Mutations in a nanobody against a bacterial GIY-YIG domain-containing protein

Target, a bacterial GIY-YIG domain-containing protein: MCYVYVLQSEKDRGLYIGFTANLRRRLAEHQQGVSISTKSRRPWRLIYYEAYLEKLDAEGREKFLKSGAGRTFLKKQLRNHFELFPLTPRDLT

Starting nanobody: QVQLQESGGGLVQAGGSLRLSCAASGRAANYYPYGWFRQAPGKEREFVAAISASGSYTKYVDSVKGRFTISRDNSKNTVYLEMNSLKPEDTAVYYCGASVAFFLGVTRPEGYDYWGQGTQVTVSS

The two are predicted to dock like this:
Amino acid sequence: MCYVYVLQSEKDRGLYIGFTANLRRRLAEHQQGVSISTKSRRPWRLIYYEAYLEKLDAEGREKFLKSGAGRTFLKKQLRNHFELFPLTPRDLT
Amino acid sequence: QVQLQESGGGLVQAGGSLRLSCAASGRAANYYPYGWFRQAPGKEREFVAAISASGSYTKYVDSVKGRFTISRDNSKNTVYLEMNSLKPEDTAVYYCGASVAFFLGVTRPEGYDYWGQGTQVTVSS
């Protein structure tokens, strides 16, 4: 299983989108400050993920979610969540 | 790795109040969400309340809304459950749990990776 996942920062409300073969381990790494790209924006909350049998499908989905169309998809899919935890202006594109 | 120790349980009359504490220690303990669960004899462990890592989001089971308050103090690495208007049906062993992943959601025990040993709460009628 390959996972594409979406985190929301509790510090700045912005998103991080990543890919992993081990979701629990990767989330623990983000919260523990092992990843330099996410360390300063802790704490993080997992708000969405997808699981794929094929790595290439997960990688393609990661690229989509990082695009403008992918962000529009996330806003629609998670609209009830974002009413409670609004995105930052830079993630409203 | 997080270690959790609950305290503050005891015997109390119906209508009374208790404050439970969950002392957390270990790497990055302040960056995890926490939950309170309870288990009465012969029953499965049930969700009571959860709090996000920042403390900005809380969730309660319907039966405790308005009576219980979850909070946290990250300077002390401690999570609290203030229990007011206690009823005999609140009698249980109360556990705190920490989650490094939100894979199973905050209301299910399977979503929590670390647990304390529990503290007994007994509410007499």

The site on the target combines a helical face running from Leu23 to Gln32, strand residues including Trp44, Arg45, Leu46 and Tyr49, and the loop residues Glu10, Arg42, Pro43 and Phe85. The nanobody's CDR1 lies by target Gln31 and Gln32, CDR2 by Glu10 and Pro43, and CDR3 along the helix and neighbouring strand. Numbering is sequential along each chain. All structures and binding changes are computational predictions, with no laboratory measurement behind them.

The first design carries p.Ala101Ile in CDR3, where the alanine only grazes target Leu27. Predicted binding is essentially unchanged, and the starting design stays. The isoleucine rests against target Leu27 and Leu46, and binder Val100 gains a backbone hydrogen bond to target Gln31. Binder Phe103, however, leaves target Tyr49, so gains and losses may cancel.

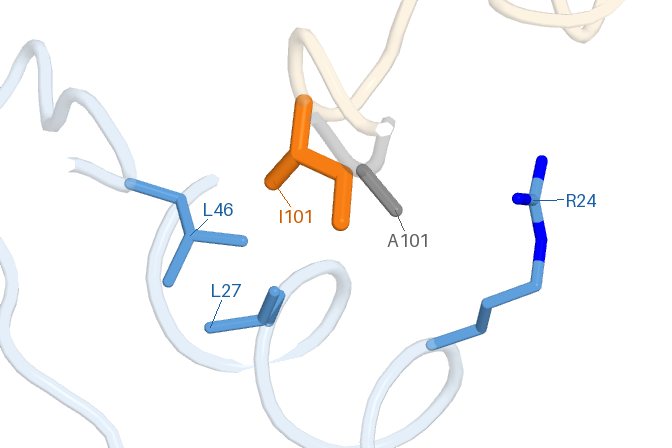
Binder p.Ala101Ile, with the old side chain in gray, the new one in orange, and target Arg24, Leu27 and Leu46 in blue. Each close-up shows one of several predicted models, with close polar atoms joined by dashes; the text goes by what most predictions agree on, which may be fewer bonds.

The mutation p.Ala101Gly removes the same methyl group from beside target Leu27. This design scores below the start and is dropped. Its placement on the target is uncertain, but glycine may loosen the loop while giving up a little nonpolar surface.

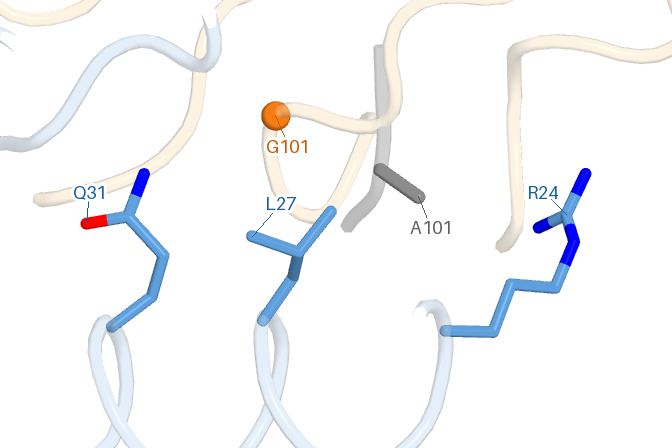
Binder p.Ala101Gly with target Arg24, Leu27 and Gln31.

Next door, p.Val100Glu replaces a valine that sits against target Ala28. Predicted binding is weaker than for the start. No reliable binding mode emerges, possibly because a carboxylate is costly to bury against a small nonpolar patch of helix.

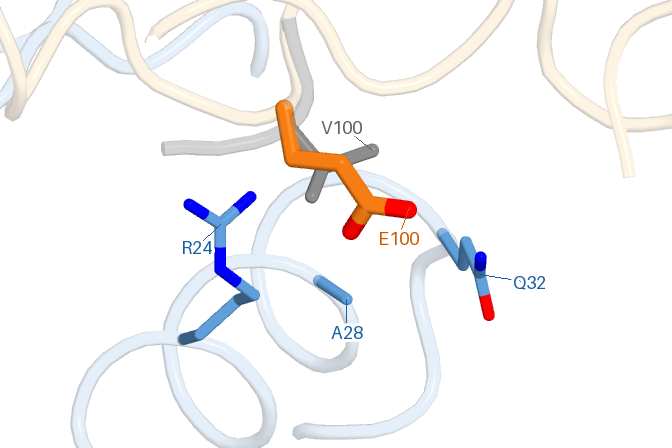
Binder p.Val100Glu with target Arg24, Ala28 and Gln32.

In CDR2, p.Ala53Val enlarges an alanine that leans on target Pro43. The result falls below the start. The complex is poorly defined, and a branched side chain may be too wide for this spot.

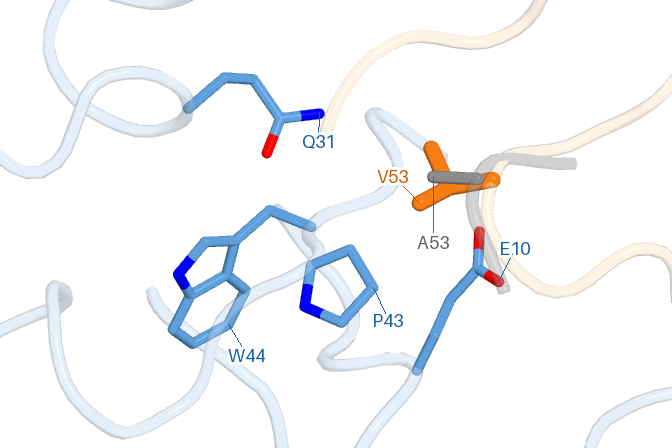
Binder p.Ala53Val with target Glu10, Gln31, Pro43 and Trp44.

With p.Ala53Lys, the alanine against target Pro43 becomes long, flexible and positively charged. Predicted binding weakens, so the start remains the best design so far. The variant has no dependable placement. Lysine could in principle pair with target Glu10, but its bulk probably outweighs any attraction.

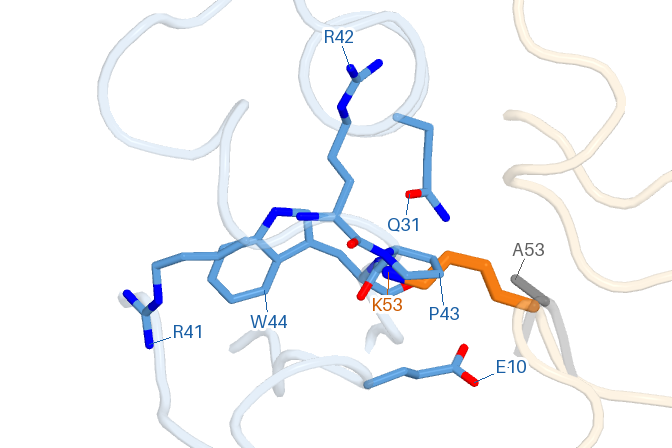
Binder p.Ala53Lys laid onto the earlier design's pose, with target Glu10, Arg42, Pro43 and Trp44.

The CDR3 mutation p.Leu104Tyr puts an aromatic ring where leucine brushes target Arg24. It scores level with the start and is not kept. Tyrosine makes the same marginal contact, which suggests that the ring fits but finds nothing more to hold.

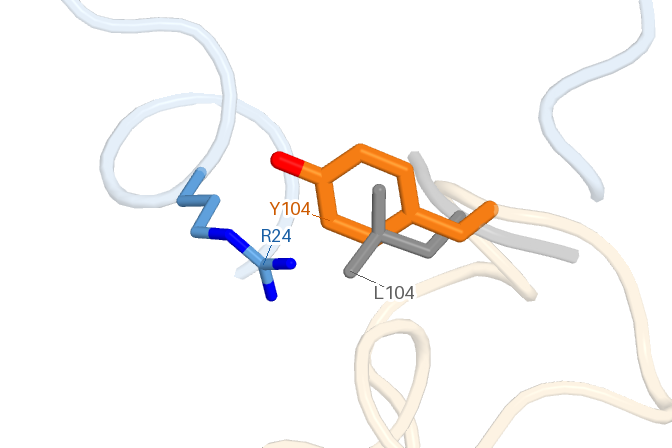
Binder p.Leu104Tyr with target Arg24.

In p.Ala53Gly, the methyl group resting on target Pro43 is removed. Predicted binding is stronger, and this becomes the best design so far. Gly53 trades the proline contact for a backbone hydrogen bond to target Glu10. Without a side chain here, CDR2 can probably settle more closely around the carboxylate.

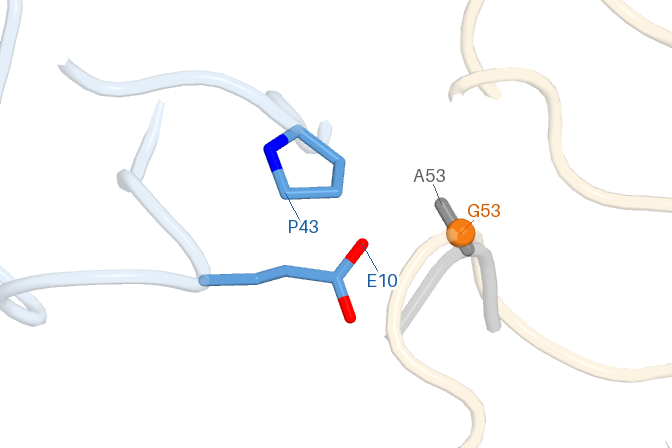
Binder p.Ala53Gly with target Glu10 and Pro43.

On the Gly53 background, p.Tyr31Trp enlarges a CDR1 ring that lies against target Arg42 and Pro43. The design scores far below its parent and is discarded. No trustworthy structure shows why, though the larger indole may not fit against this target loop.

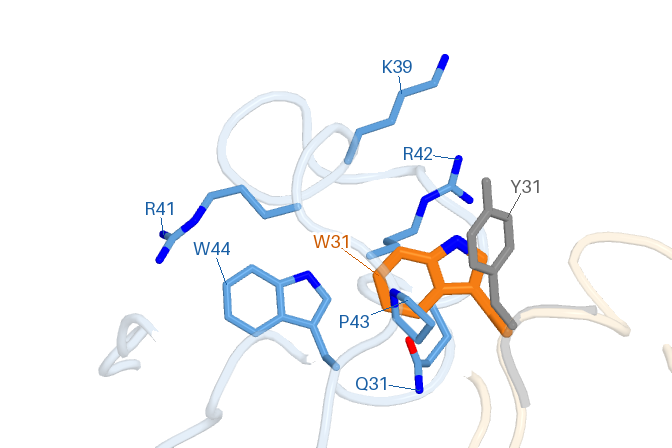
Binder p.Tyr31Trp laid onto the earlier design's pose, with target Gln31, Arg42, Pro43 and Trp44.

The mutation p.Gly53Tyr adds a ring to the residue whose backbone bonds to target Glu10. Predicted binding is much weaker, and glycine stays. The binding mode is uncertain, but crowding is plausible, as with valine and lysine at this position.

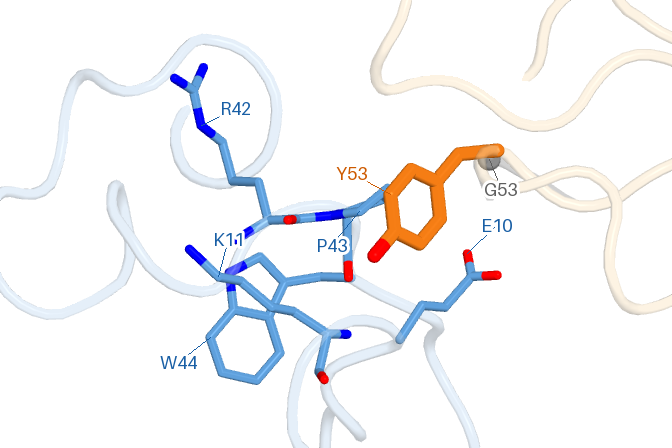
Binder p.Gly53Tyr laid onto the earlier design's pose, with target Glu10, Lys11, Pro43 and Trp44.

Next, p.Ala101Ile is applied to the Gly53 design, where the alanine lightly touches target Leu27 and Leu46. It scores above the best design so far and is carried forward. Ile101 nestles against target Leu27, Trp44 and Arg45, while binder Tyr32 and Val100 gain packing with target Gln32 and Gln31, respectively. Binder Val100 and Phe103 release target Leu27, and binder Glu110 loses its backbone hydrogen bond to target Arg24. Filling the space between helix and strand probably helps, although the same mutation is neutral with Ala53, so the benefit seems to depend on how CDR2 sits.

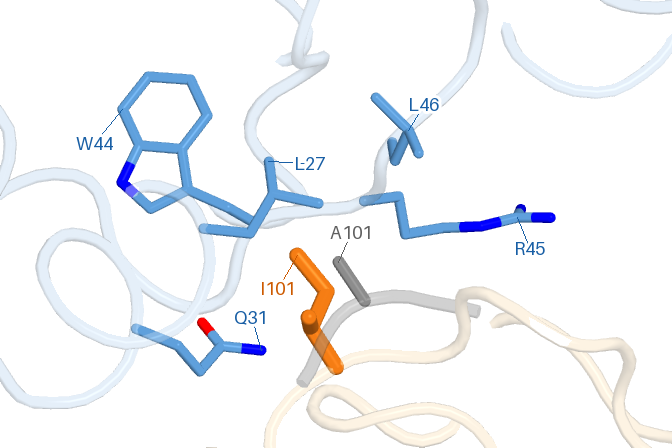
Binder p.Ala101Ile with target Leu27, Gln31, Trp44, Arg45 and Leu46.

With Gly53 and Ile101 in place, p.Leu104Ile moves the branch point of a side chain that skims target Arg24. Predicted binding is far weaker, and leucine is retained. Ile104 meets target His81, outside the original site, and binder Phe103 loses target Tyr49. Branching next to the backbone, which leucine and tyrosine both lack, may reshape CDR3 or shift its docking.

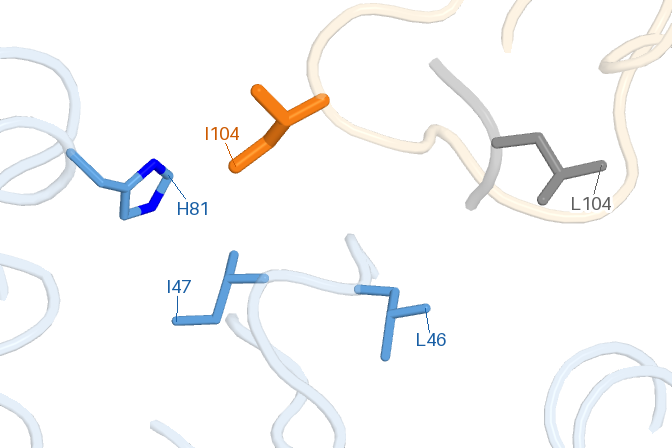
Binder p.Leu104Ile, with the old binder laid onto the new pose, beside target Leu46, Ile47 and His81.

In CDR1, p.Tyr32Leu replaces a tyrosine that lies across target Gln31 and Gln32 and hydrogen bonds to the latter. The variant lands far below the best design so far. It cannot be placed reliably, but leucine has neither the flat ring nor the hydroxyl that appear to suit these glutamines.

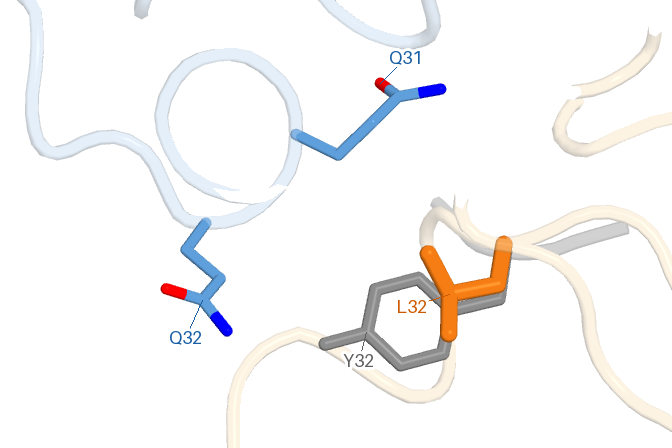
Binder p.Tyr32Leu with target Gln31 and Gln32.

The mutation p.Gly55Lys alters a CDR2 glycine at the fringe of target Glu10. Predicted binding is weaker, and the mutation is dropped. The lysine finds no lasting partner, and binder Gly53 and Ser56 lose their hydrogen bonds to target Glu10, although binder Phe103 regains target Leu27. Glycine may permit the turn that aims these donors at the carboxylate.

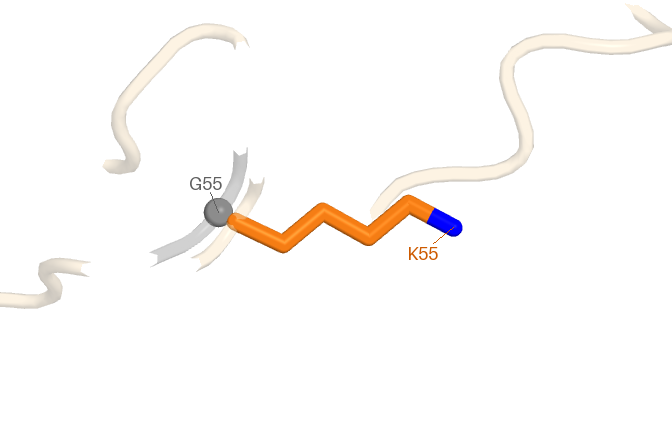
Binder p.Gly55Lys, with no target residue close enough to be drawn.

In CDR3, p.Phe102Trp enlarges a ring that just reaches target Leu46. The design scores far above the best design so far and takes its place. Trp102 makes only glancing contact with target Arg45 and Leu46, so the contacts do not explain the size of the gain.

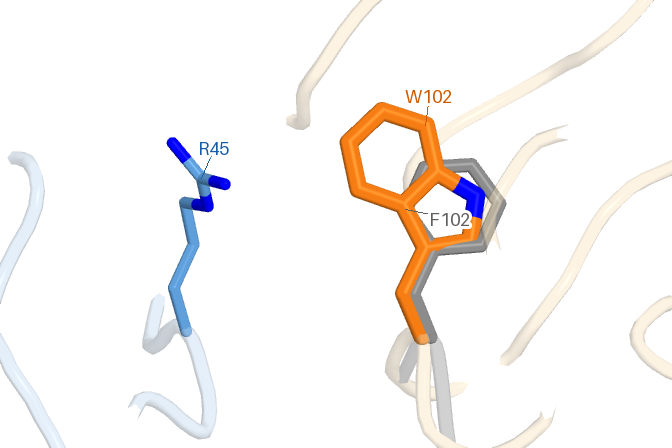
Binder p.Phe102Trp with target Arg45.

On this Trp102 background, p.Gly53Gln replaces the glycine bonded through its backbone to target Glu10. Much weaker predicted binding follows, and glycine is kept. Gln53 presses on target Glu10 and Pro43 and hydrogen bonds to the backbone of target Trp44, but binder Ser52 and Ser56 lose their bonds to target Glu10. The new contacts apparently cannot make up for the disturbed network.

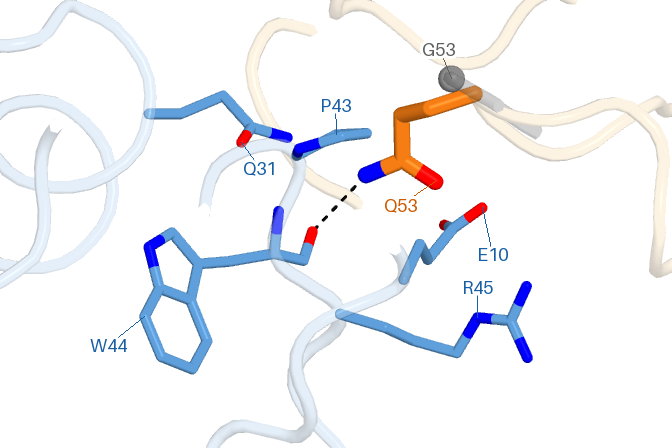
Binder p.Gly53Gln with target Glu10, Pro43, Trp44 and Arg45.

With p.Tyr32Trp, an indole replaces the tyrosine that covers target Gln31 and Gln32 and bonds to Gln32. This scores below the best design so far. Tryptophan hardly reaches either glutamine and lacks the hydrogen bond, suggesting that aromatic character alone is not enough here.

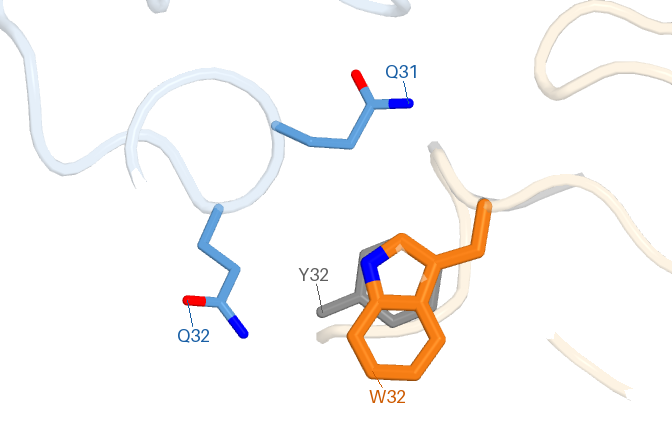
Binder p.Tyr32Trp with target Gln31 and Gln32.

The mutation p.Tyr31Asn shortens a residue that contacts target Gln31, Arg42 and Pro43 and makes a backbone hydrogen bond to Gln31. Predicted binding is weaker, so tyrosine stays. Asn31 keeps the backbone bond but packs only against target Arg42. Elsewhere, binder Ile101 gains target Gln31 and binder Val100 loses target Gln32. The small amide probably covers too little of the surface that the ring spans.

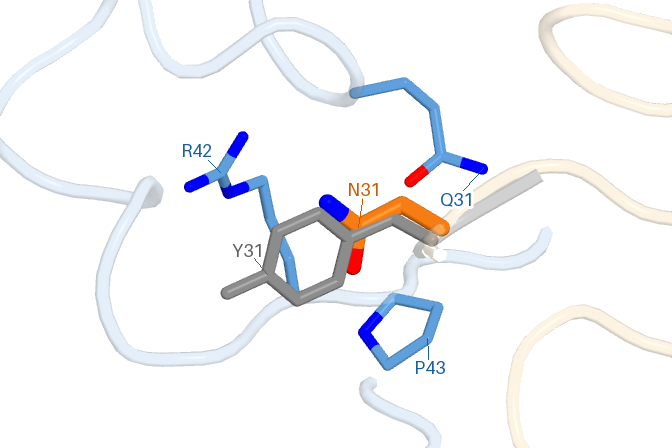
Binder p.Tyr31Asn with target Gln31, Arg42 and Pro43.

In the Trp102 design, p.Leu104Tyr replaces a leucine that now rests against target Arg24. Predicted binding is about the same, and the mutation is not adopted. Tyr104 only grazes that arginine, while binder Asp113 forms a salt bridge with it, perhaps offsetting the lost packing.

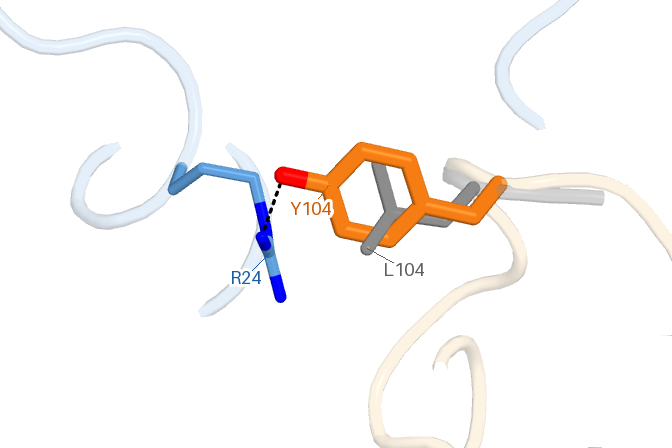
Binder p.Leu104Tyr beside target Arg24.

The best design overall carries p.Ala53Gly/p.Ala101Ile/p.Phe102Trp. It scores far above the start, and its interface is predicted with confidence.

Final nanobody: QVQLQESGGGLVQAGGSLRLSCAASGRAANYYPYGWFRQAPGKEREFVAAISGSGSYTKYVDSVKGRFTISRDNSKNTVYLEMNSLKPEDTAVYYCGASVIWFLGVTRPEGYDYWGQGTQVTVSS

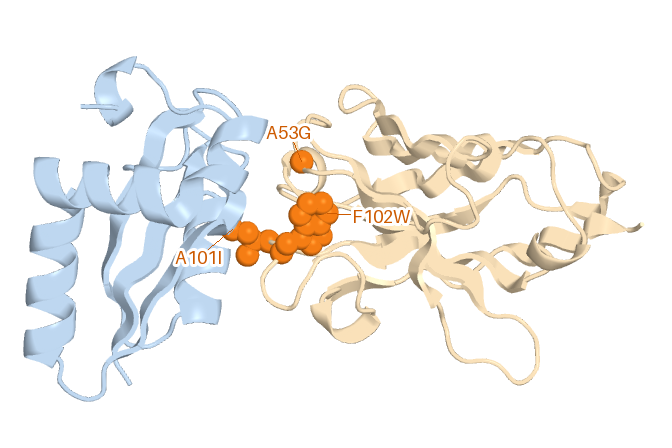
The whole final complex, with the target in pale blue, the binder in pale orange, and side chains that differ from the start as orange spheres.

The predictions favor a compact CDR2 in which binder Ser52, Gly53, Ser54 and Ser56 surround target Glu10 with hydrogen bonds, while binder Tyr57 rests on target Phe85. Glycine is preferred at binder positions 53 and 55, and every residue larger than alanine tried at 53 weakens predicted binding. In CDR1, tyrosine is favored at both 31 and 32, the first spanning target Gln31, Arg42 and Pro43 and the second bonding to target Gln32. Both tryptophan and the smaller replacements tried there are disfavored.

In CDR3, the predictions favor nonpolar side chains: binder Val100 against target Ala28, binder Ile101 between target Leu27 and Trp44 when CDR2 carries Gly53, and binder Phe103 across target Leu23, Arg24, Leu27, Leu46 and Tyr49. Tryptophan is preferred at binder position 102 despite little direct contact, and position 104 accepts leucine or tyrosine. The substitutions to avoid in this loop are glutamate at 100, glycine at 101 and isoleucine at 104.